# Binding an SCP2 domain-containing protein: a minibinder, variant by variant

The target is an SCP2 domain-containing protein from Actinomycetota.

Target sequence: MASVDECRQALHDLAARLDANAETRGKLDLDRTLACRVTDLGTAFHARLTGGRLVDITDGDDPKAKIALTAASDDLIALVTGKLDVTKAVASRQVSIKANPFDLLKLRKLL

Starting minibinder: EKFFFRKNFSYEEKVELAGDFFQSSGGEEGKFLYEQFLRYAEETDEEEFEEMWEEFEEEYLEEYEENQ

Predicted complex (target, then binder):
Amino acid sequence: MASVDECRQALHDLAARLDANAETRGKLDLDRTLACRVTDLGTAFHARLTGGRLVDITDGDDPKAKIALTAASDDLIALVTGKLDVTKAVASRQVSIKANPFDLLKLRKLL
Amino acid sequence: EKFFFRKNFSYEEKVELAGDFFQSSGGEEGKFLYEQFLRYAEETDEEEFEEMWEEFEEEYLEEYEENQ
Repeated sequence: MASVDECRQALHDLAARLDANAETRGKLDLDRTLACRVTDLGTAFHARLTGGRLVDITDGDDPKAKIALTAASDDLIALVTGKLDVTKAVASRQVSIKANPFDLLKLRKLL
Repeated sequence: EKFFFRKNFSYEEKVELAGDFFQSSGGEEGKFLYEQFLRYAEETDEEEFEEMWEEFEEEYLEEYEENQ
């Protein structure tokens, strides 16, 4: 079980990696609200994925988010650090994503 | 809403093509992505589905056809 602070830091670290990858940003033209719900901590984060960047990372849920990830804390960190393949994790129901399926394909490129 | 089923000739062909594409990823991954696609198709309206299909056609369908 990871902490809320560790989950928050992992999201910020992902944002920094996306910022550094200008080629990916240019190819991924999404503008979506995103929620990340952490089941074992009973908490959530929300953010905006725009121009291939993850911005406005904030504590709390966004129930209207267009992309919603639901995972345990350790799985969230594994996903955003590249240790867990998002497609495999969703297929095995280890994590849950609500999104347009072509958005799911684009998100694979970022992770 | 089931607007999409009213356009069944176009929808059914698009579902088959996208399904084949997702299944070509292989195994349980392909099956799960196909199921997510079907669920999305049931839950979206016609306009949103057509926008998604145009993106798929542009970015993925040509690649899929070349690999057949």

All structures and outcomes here are model-based predictions, untested by experiment.

## Y40N/M52I

Following Y40N/M52I, the complex is predicted to be less stable. The binder's second helix loses an aromatic ring, and its third trades flexible methionine for β-branched isoleucine. Neither this variant nor the start has a reliable modelled placement on the target, so contacts cannot explain the decline. The start remains the running best.

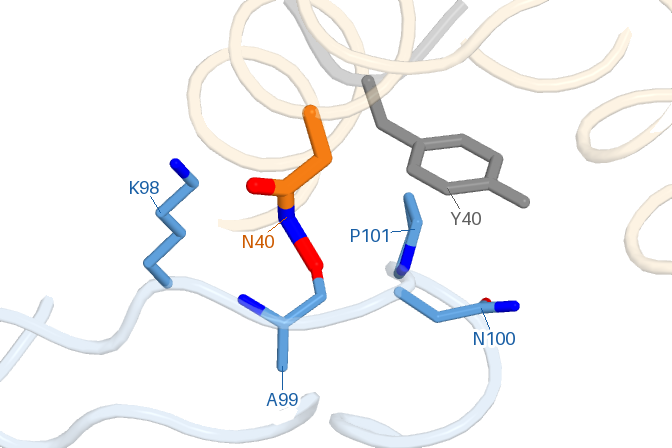
Y40N near target K98, A99, N100 and P101, with the old side chain gray, the new one orange and target residues blue. Only one of the repeated predictions is pictured each time, with dashes for its possible hydrogen bonds; a bond that most other predictions lack is treated as absent in the text.

## F22K/Y40P

The F22K/Y40P variant, set against the running best, is a weaker predicted binder. Its docking is also uncertain. Lysine puts a charge in place of a hydrophobic ring in the first helix, and proline tends to disrupt helices such as the second, so either could be responsible.

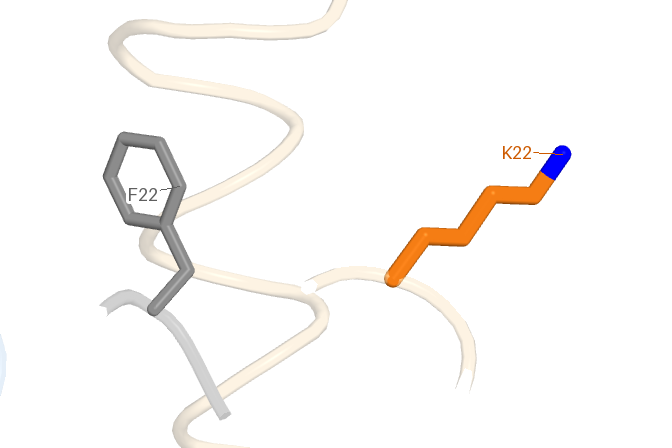
F22K, with the old binder overlaid on the new pose and no target residue near enough to draw.

## F32V/Q36L

The predicted verdict on F32V/Q36L is roughly neutral for binding. Where the start has no dependable contacts, the binder's second helix now sets V32 against target T87, V90 and A91, and L36 against target I97 and L104. These largely nonpolar pairings look compatible, yet bring no clear gain, and the start is kept.

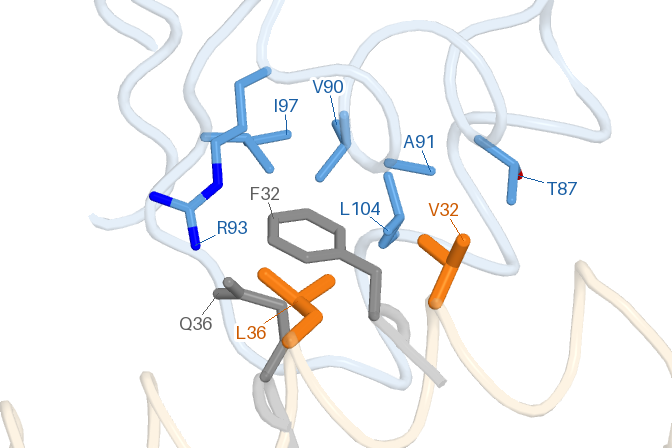
F32V/Q36L beside target T87, V90, A91, I97 and L104.

## Y40F/E55Q

For the Y40F/E55Q variant, the predicted strength of binding grows. A defined interface replaces the start's uncertain one: binder F40 rests against target N100 and P101, while Q55, in the third helix, hydrogen-bonds to target N100 and lies against F102. Removing a hydroxyl may suit the proline ring, and removing a negative charge may help near target D103. Their shares cannot be separated, and both enter the running best.

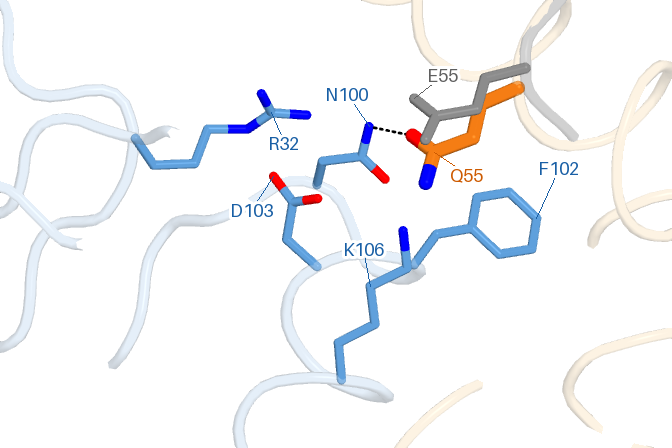
E55Q near target N100, F102 and D103, with the old binder overlaid on the new pose.

## F32Y/F40Q

In the model, F32Y/F40Q is a large regression from the running best. Binder F32 had covered target T87 and V90, and F40 had covered N100 and P101; the variant has no trustworthy placement. Both substitutions add polarity at these contacts, and glutamine also gives up a flat face that probably suits proline.

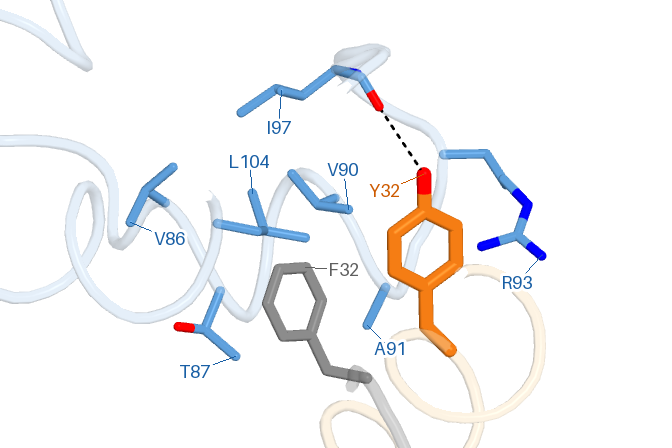
F32Y beside target T87, V90, I97 and L104.

## Q36E/F56Y

Following Q36E/F56Y, the modelled complex is less stable. In the running best, binder Q36 touches target L104, and F56, in the third helix, meets target F102. The variant's position is unresolved. A carboxylate beside leucine or a hydroxyl beside phenylalanine may lose contact with water without gaining a polar partner.

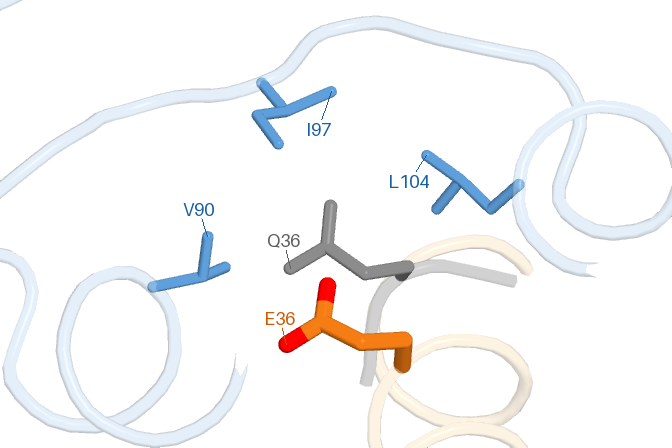
Q36E near target V90, I97 and L104.

## F32L/F37D

Set against the running best, F32L/F37D is expected to bind far more weakly. The contacts of binder F32 with target T87 and V90, and of its second-helix neighbor F37 with target P101, give way to uncertain docking. Leucine stays hydrophobic, so a charged aspartate facing proline is the likelier liability, though neither is tried alone.

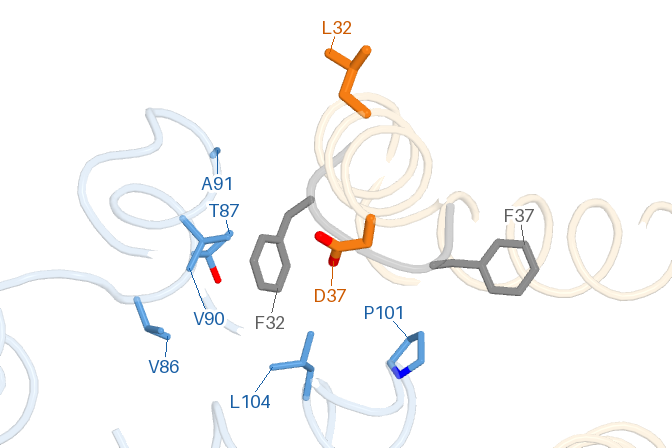
F32L/F37D near target T87, V90 and P101, with the variant overlaid on the earlier pose.

## E29F/F37L

The computed verdict on E29F/F37L is strongly stabilizing for binding. Binder E29, in the second helix, had formed a salt bridge with target R108. F29 instead lies against target T87, L105 and R108, while L37 keeps the contact with P101. Other binder residues join in: A18 reaches target F102, L33 reaches L104, and M52 reaches P101.

Burying a ring may be worth more than an exposed ion pair, and the smaller leucine may let the helices settle closer. The gain belongs to the pair, and both are carried forward.

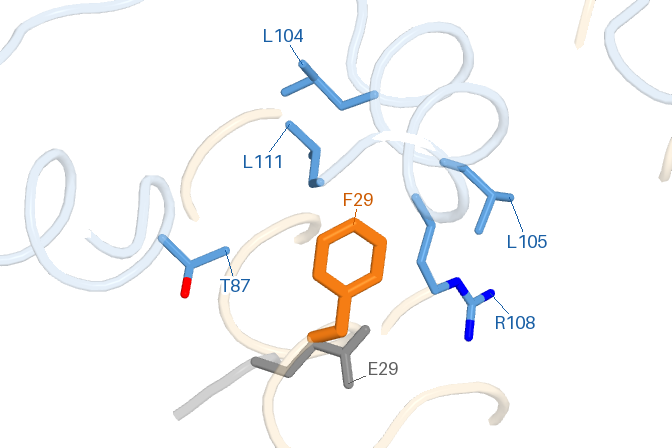
E29F beside target T87, L105 and R108.

## F56Q/E59R

For the F56Q/E59R variant, predicted binding strength shrinks sharply. The binder's third helix had offered F56 to target F102 and E59 to a salt bridge with target K106. Now no placement is convincing. Glutamine removes a ring-to-ring contact, and arginine brings a positive charge toward lysine; either could undermine this helix's hold.

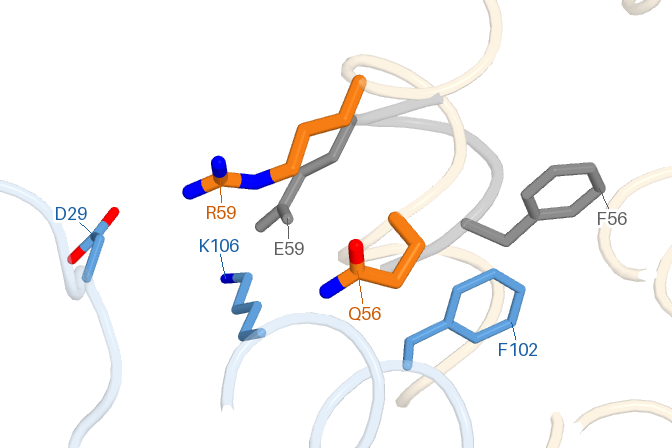
F56Q/E59R near target D29, F102 and K106, with the variant overlaid on the earlier pose.

## Q36N/Q55K

Q36N/Q55K marks a steep predicted regression from the running best. Binder Q36 had touched target L104, while Q55 hydrogen-bonded to target N100 and D103 and leaned on F102. The variant's binding mode is unclear. Asparagine may be too short to reach L104, and lysine, though attracted to aspartate, cannot both donate and accept hydrogen bonds as an amide does.

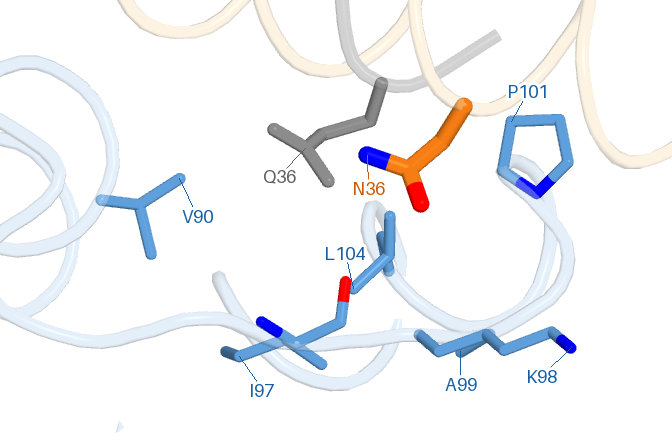
Q36N near target V90, I97 and L104.

## D45T/M52A

Following D45T/M52A, the complex is predicted to be far less stable. Binder position 45, in a loop, makes no lasting target contact with either residue. M52 had spanned target N100, P101 and F102, whereas alanine reaches only F102.

The binder shifts. Its F22 gains target L105, F32 gains I97, and Q36 hydrogen-bonds to the I97 backbone, but F21 leaves target F102, F29 leaves L105, and F32 leaves T87. Losing methionine's bulk plausibly unseats the interface, although the loop substitution may contribute.

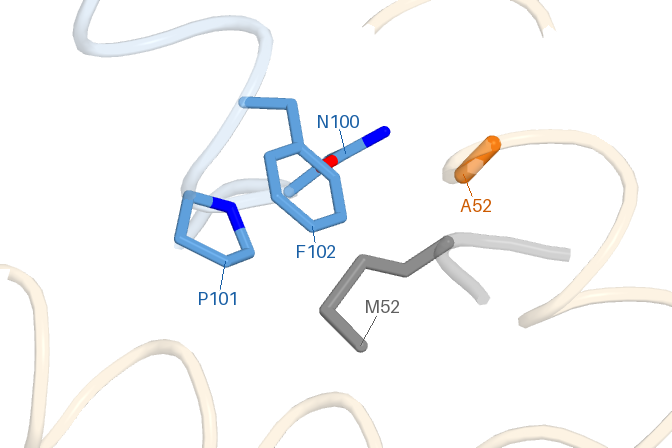
M52A beside target N100, P101 and F102.

## F40L/Y60V

The F40L/Y60V variant is a much weaker predicted binder than the running best. Binder F40 had covered target A99, N100 and P101; leucine only grazes N100 and P101. In the third helix, Y60 had met target F102 and L105, while valine holds no consistent contact.

Binder F22 picks up target L105, but A18 loses F102, F29 loses L105, and F32 loses T87. Both replacements are hydrophobic, which suggests that size and shape matter too.

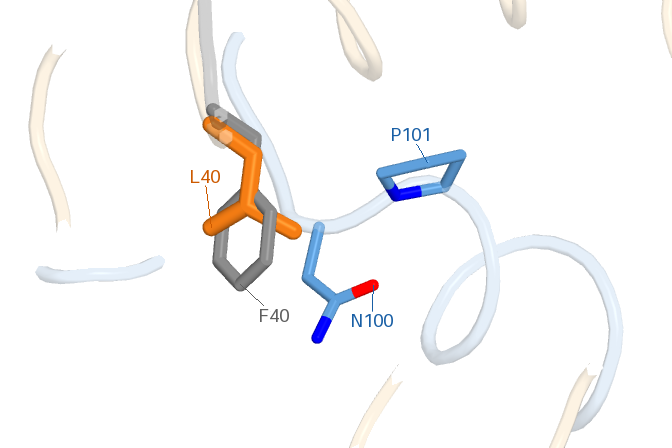
F40L near target N100 and P101, with the old binder overlaid on the new pose.

## F32S/E59D

F32S/E59D is judged by the model to be strongly destabilizing for binding. Binder F32 had filled the space by target T87, V90 and L104, and E59 had paired with target K106. The variant cannot be placed with assurance. Serine offers little nonpolar surface, and aspartate, despite keeping the charge, may fall short of the lysine.

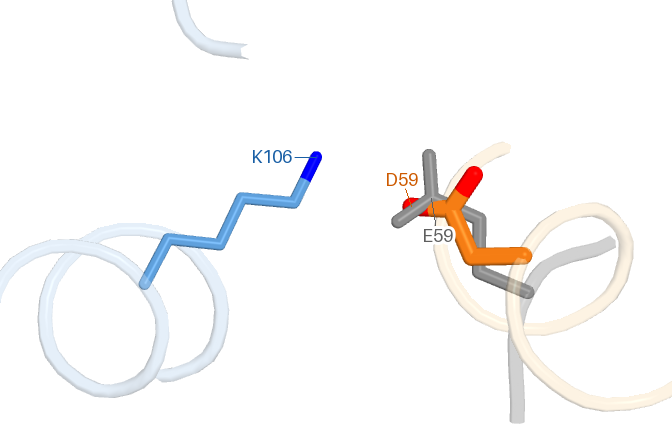
E59D near target K106, with the variant overlaid on the earlier pose.

## L37Q/Q55K

For L37Q/Q55K, the expected strength of binding falls steeply. With docking uncertain, neither binder L37's contact with target P101 nor Q55's contacts with target N100, D103 and F102 have a dependable replacement. Glutamine brings polarity to a nonpolar site. Q55K again accompanies a large loss, which casts suspicion on it without isolating its effect.

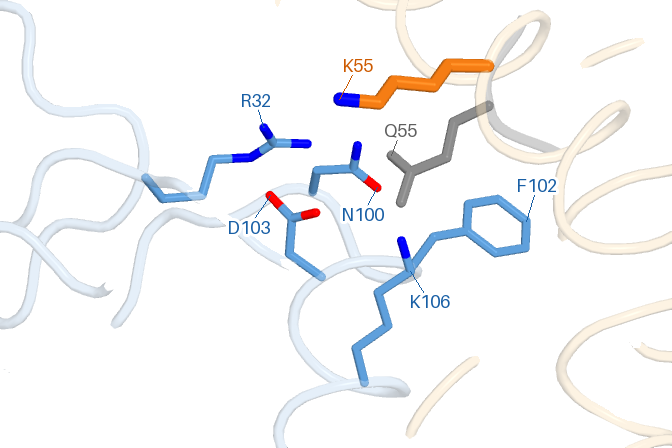
Q55K near target N100, F102 and D103, with the variant overlaid on the earlier pose.

## F22M/F32Q

Against the running best, F22M/F32Q is a major computed setback. Binder F22 had met target P101 and F102 from the first helix, and F32 had met T87, V90 and L104 from the second. No well-defined arrangement survives. Methionine lacks the ring's rigid face, and glutamine's amide probably suits valine and leucine poorly.

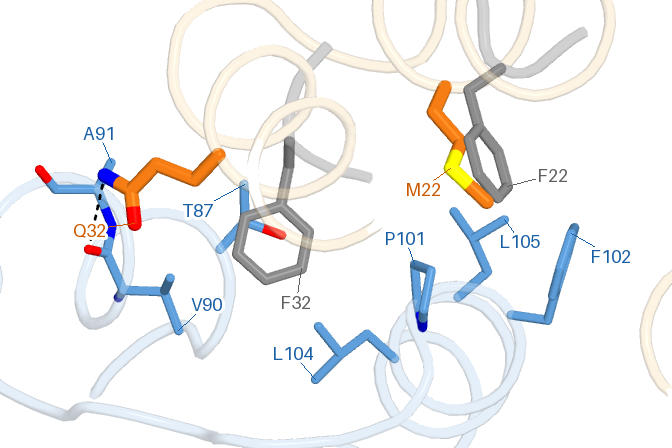
F22M/F32Q near target T87, V90, P101, F102 and L104.

## A18M/F40Y

Following A18M/F40Y, the modelled complex is more stable. Binder M18, in the first helix, meets target F102 as alanine did, presumably with more surface. Y40 keeps phenylalanine's contacts with target A99, N100 and P101 and extends to K98. Both join the running best.

Tyrosine is the starting residue at position 40, so its return suggests that the earlier Y40F/E55Q gain owed more to Q55, though the surroundings have since changed.

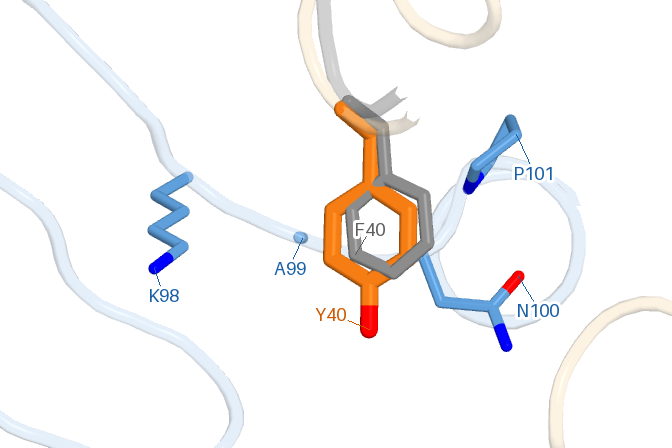
F40Y beside target K98, A99, N100 and P101.

## L37I/Y60W

Set against the running best, L37I/Y60W is predicted to bind far more weakly. Binder L37 had fitted against target P101, and Y60 against F102 and L105; the variant's placement is doubtful. Both substitutions look conservative, but isoleucine branches nearer the backbone and tryptophan is bulkier, so either may disturb a close fit.

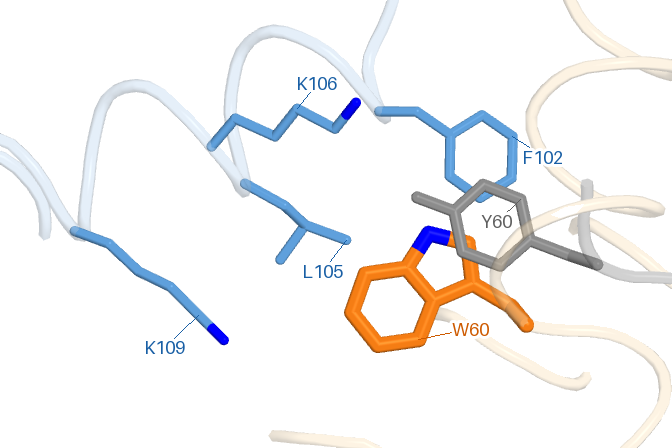
Y60W near target F102, L105, K106 and K109.

## What the target wants from a binder

The best design overall is the A18M/F40Y variant. It differs from the start by A18M/E29F/F37L/E55Q and is predicted to bind far better, with a confidently modelled interface.

Final sequence: EKFFFRKNFSYEEKVELMGDFFQSSGGEFGKFLYEQLLRYAEETDEEEFEEMWEQFEEEYLEEYEENQ

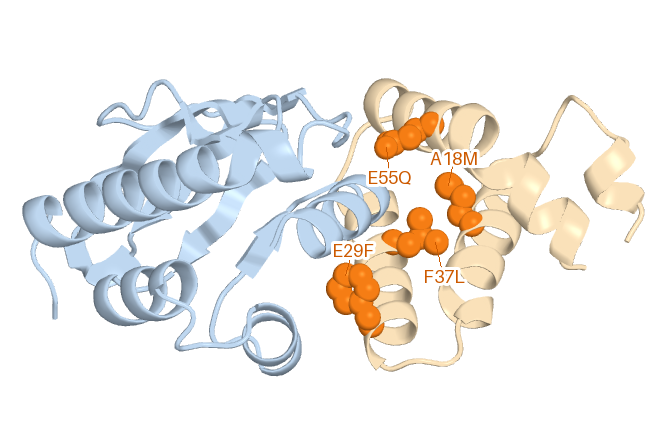
The final complex, with the target pale blue, the binder pale orange and side chains that differ from the start as orange spheres.

The predictions favor a hydrophobic cradle for the target helix bearing P101, F102, L104 and L105. Binder M18, F21, F22, M52, F56 and Y60 surround target F102, while L33 and L37 join F22 and M52 against P101. Binder F29 covers target L105 and R108, and F32 covers T87, V90 and L104. At binder position 40, either phenylalanine or tyrosine supplies the ring favored along target A99 to P101.

Around this core, the models favor polar side chains with enough reach: binder Q36 against target L104, Q55 hydrogen-bonding to N100, and E59 pairing with K106. Binder E48 and E51 also form salt bridges with target K66. Like charges remain close, binder R39 to target R93 and binder E59 to target D29, at unknown cost.

The predictions argue against polar or charged replacements at binder positions 22, 32, 37, 40 and 56, smaller side chains at 52 and 60, lysine at 55, and shortening or reversing the charged side chain at 59. Even swaps between similar hydrophobic residues call for care. Because every variant combines substitutions, these preferences are inferences from pairs.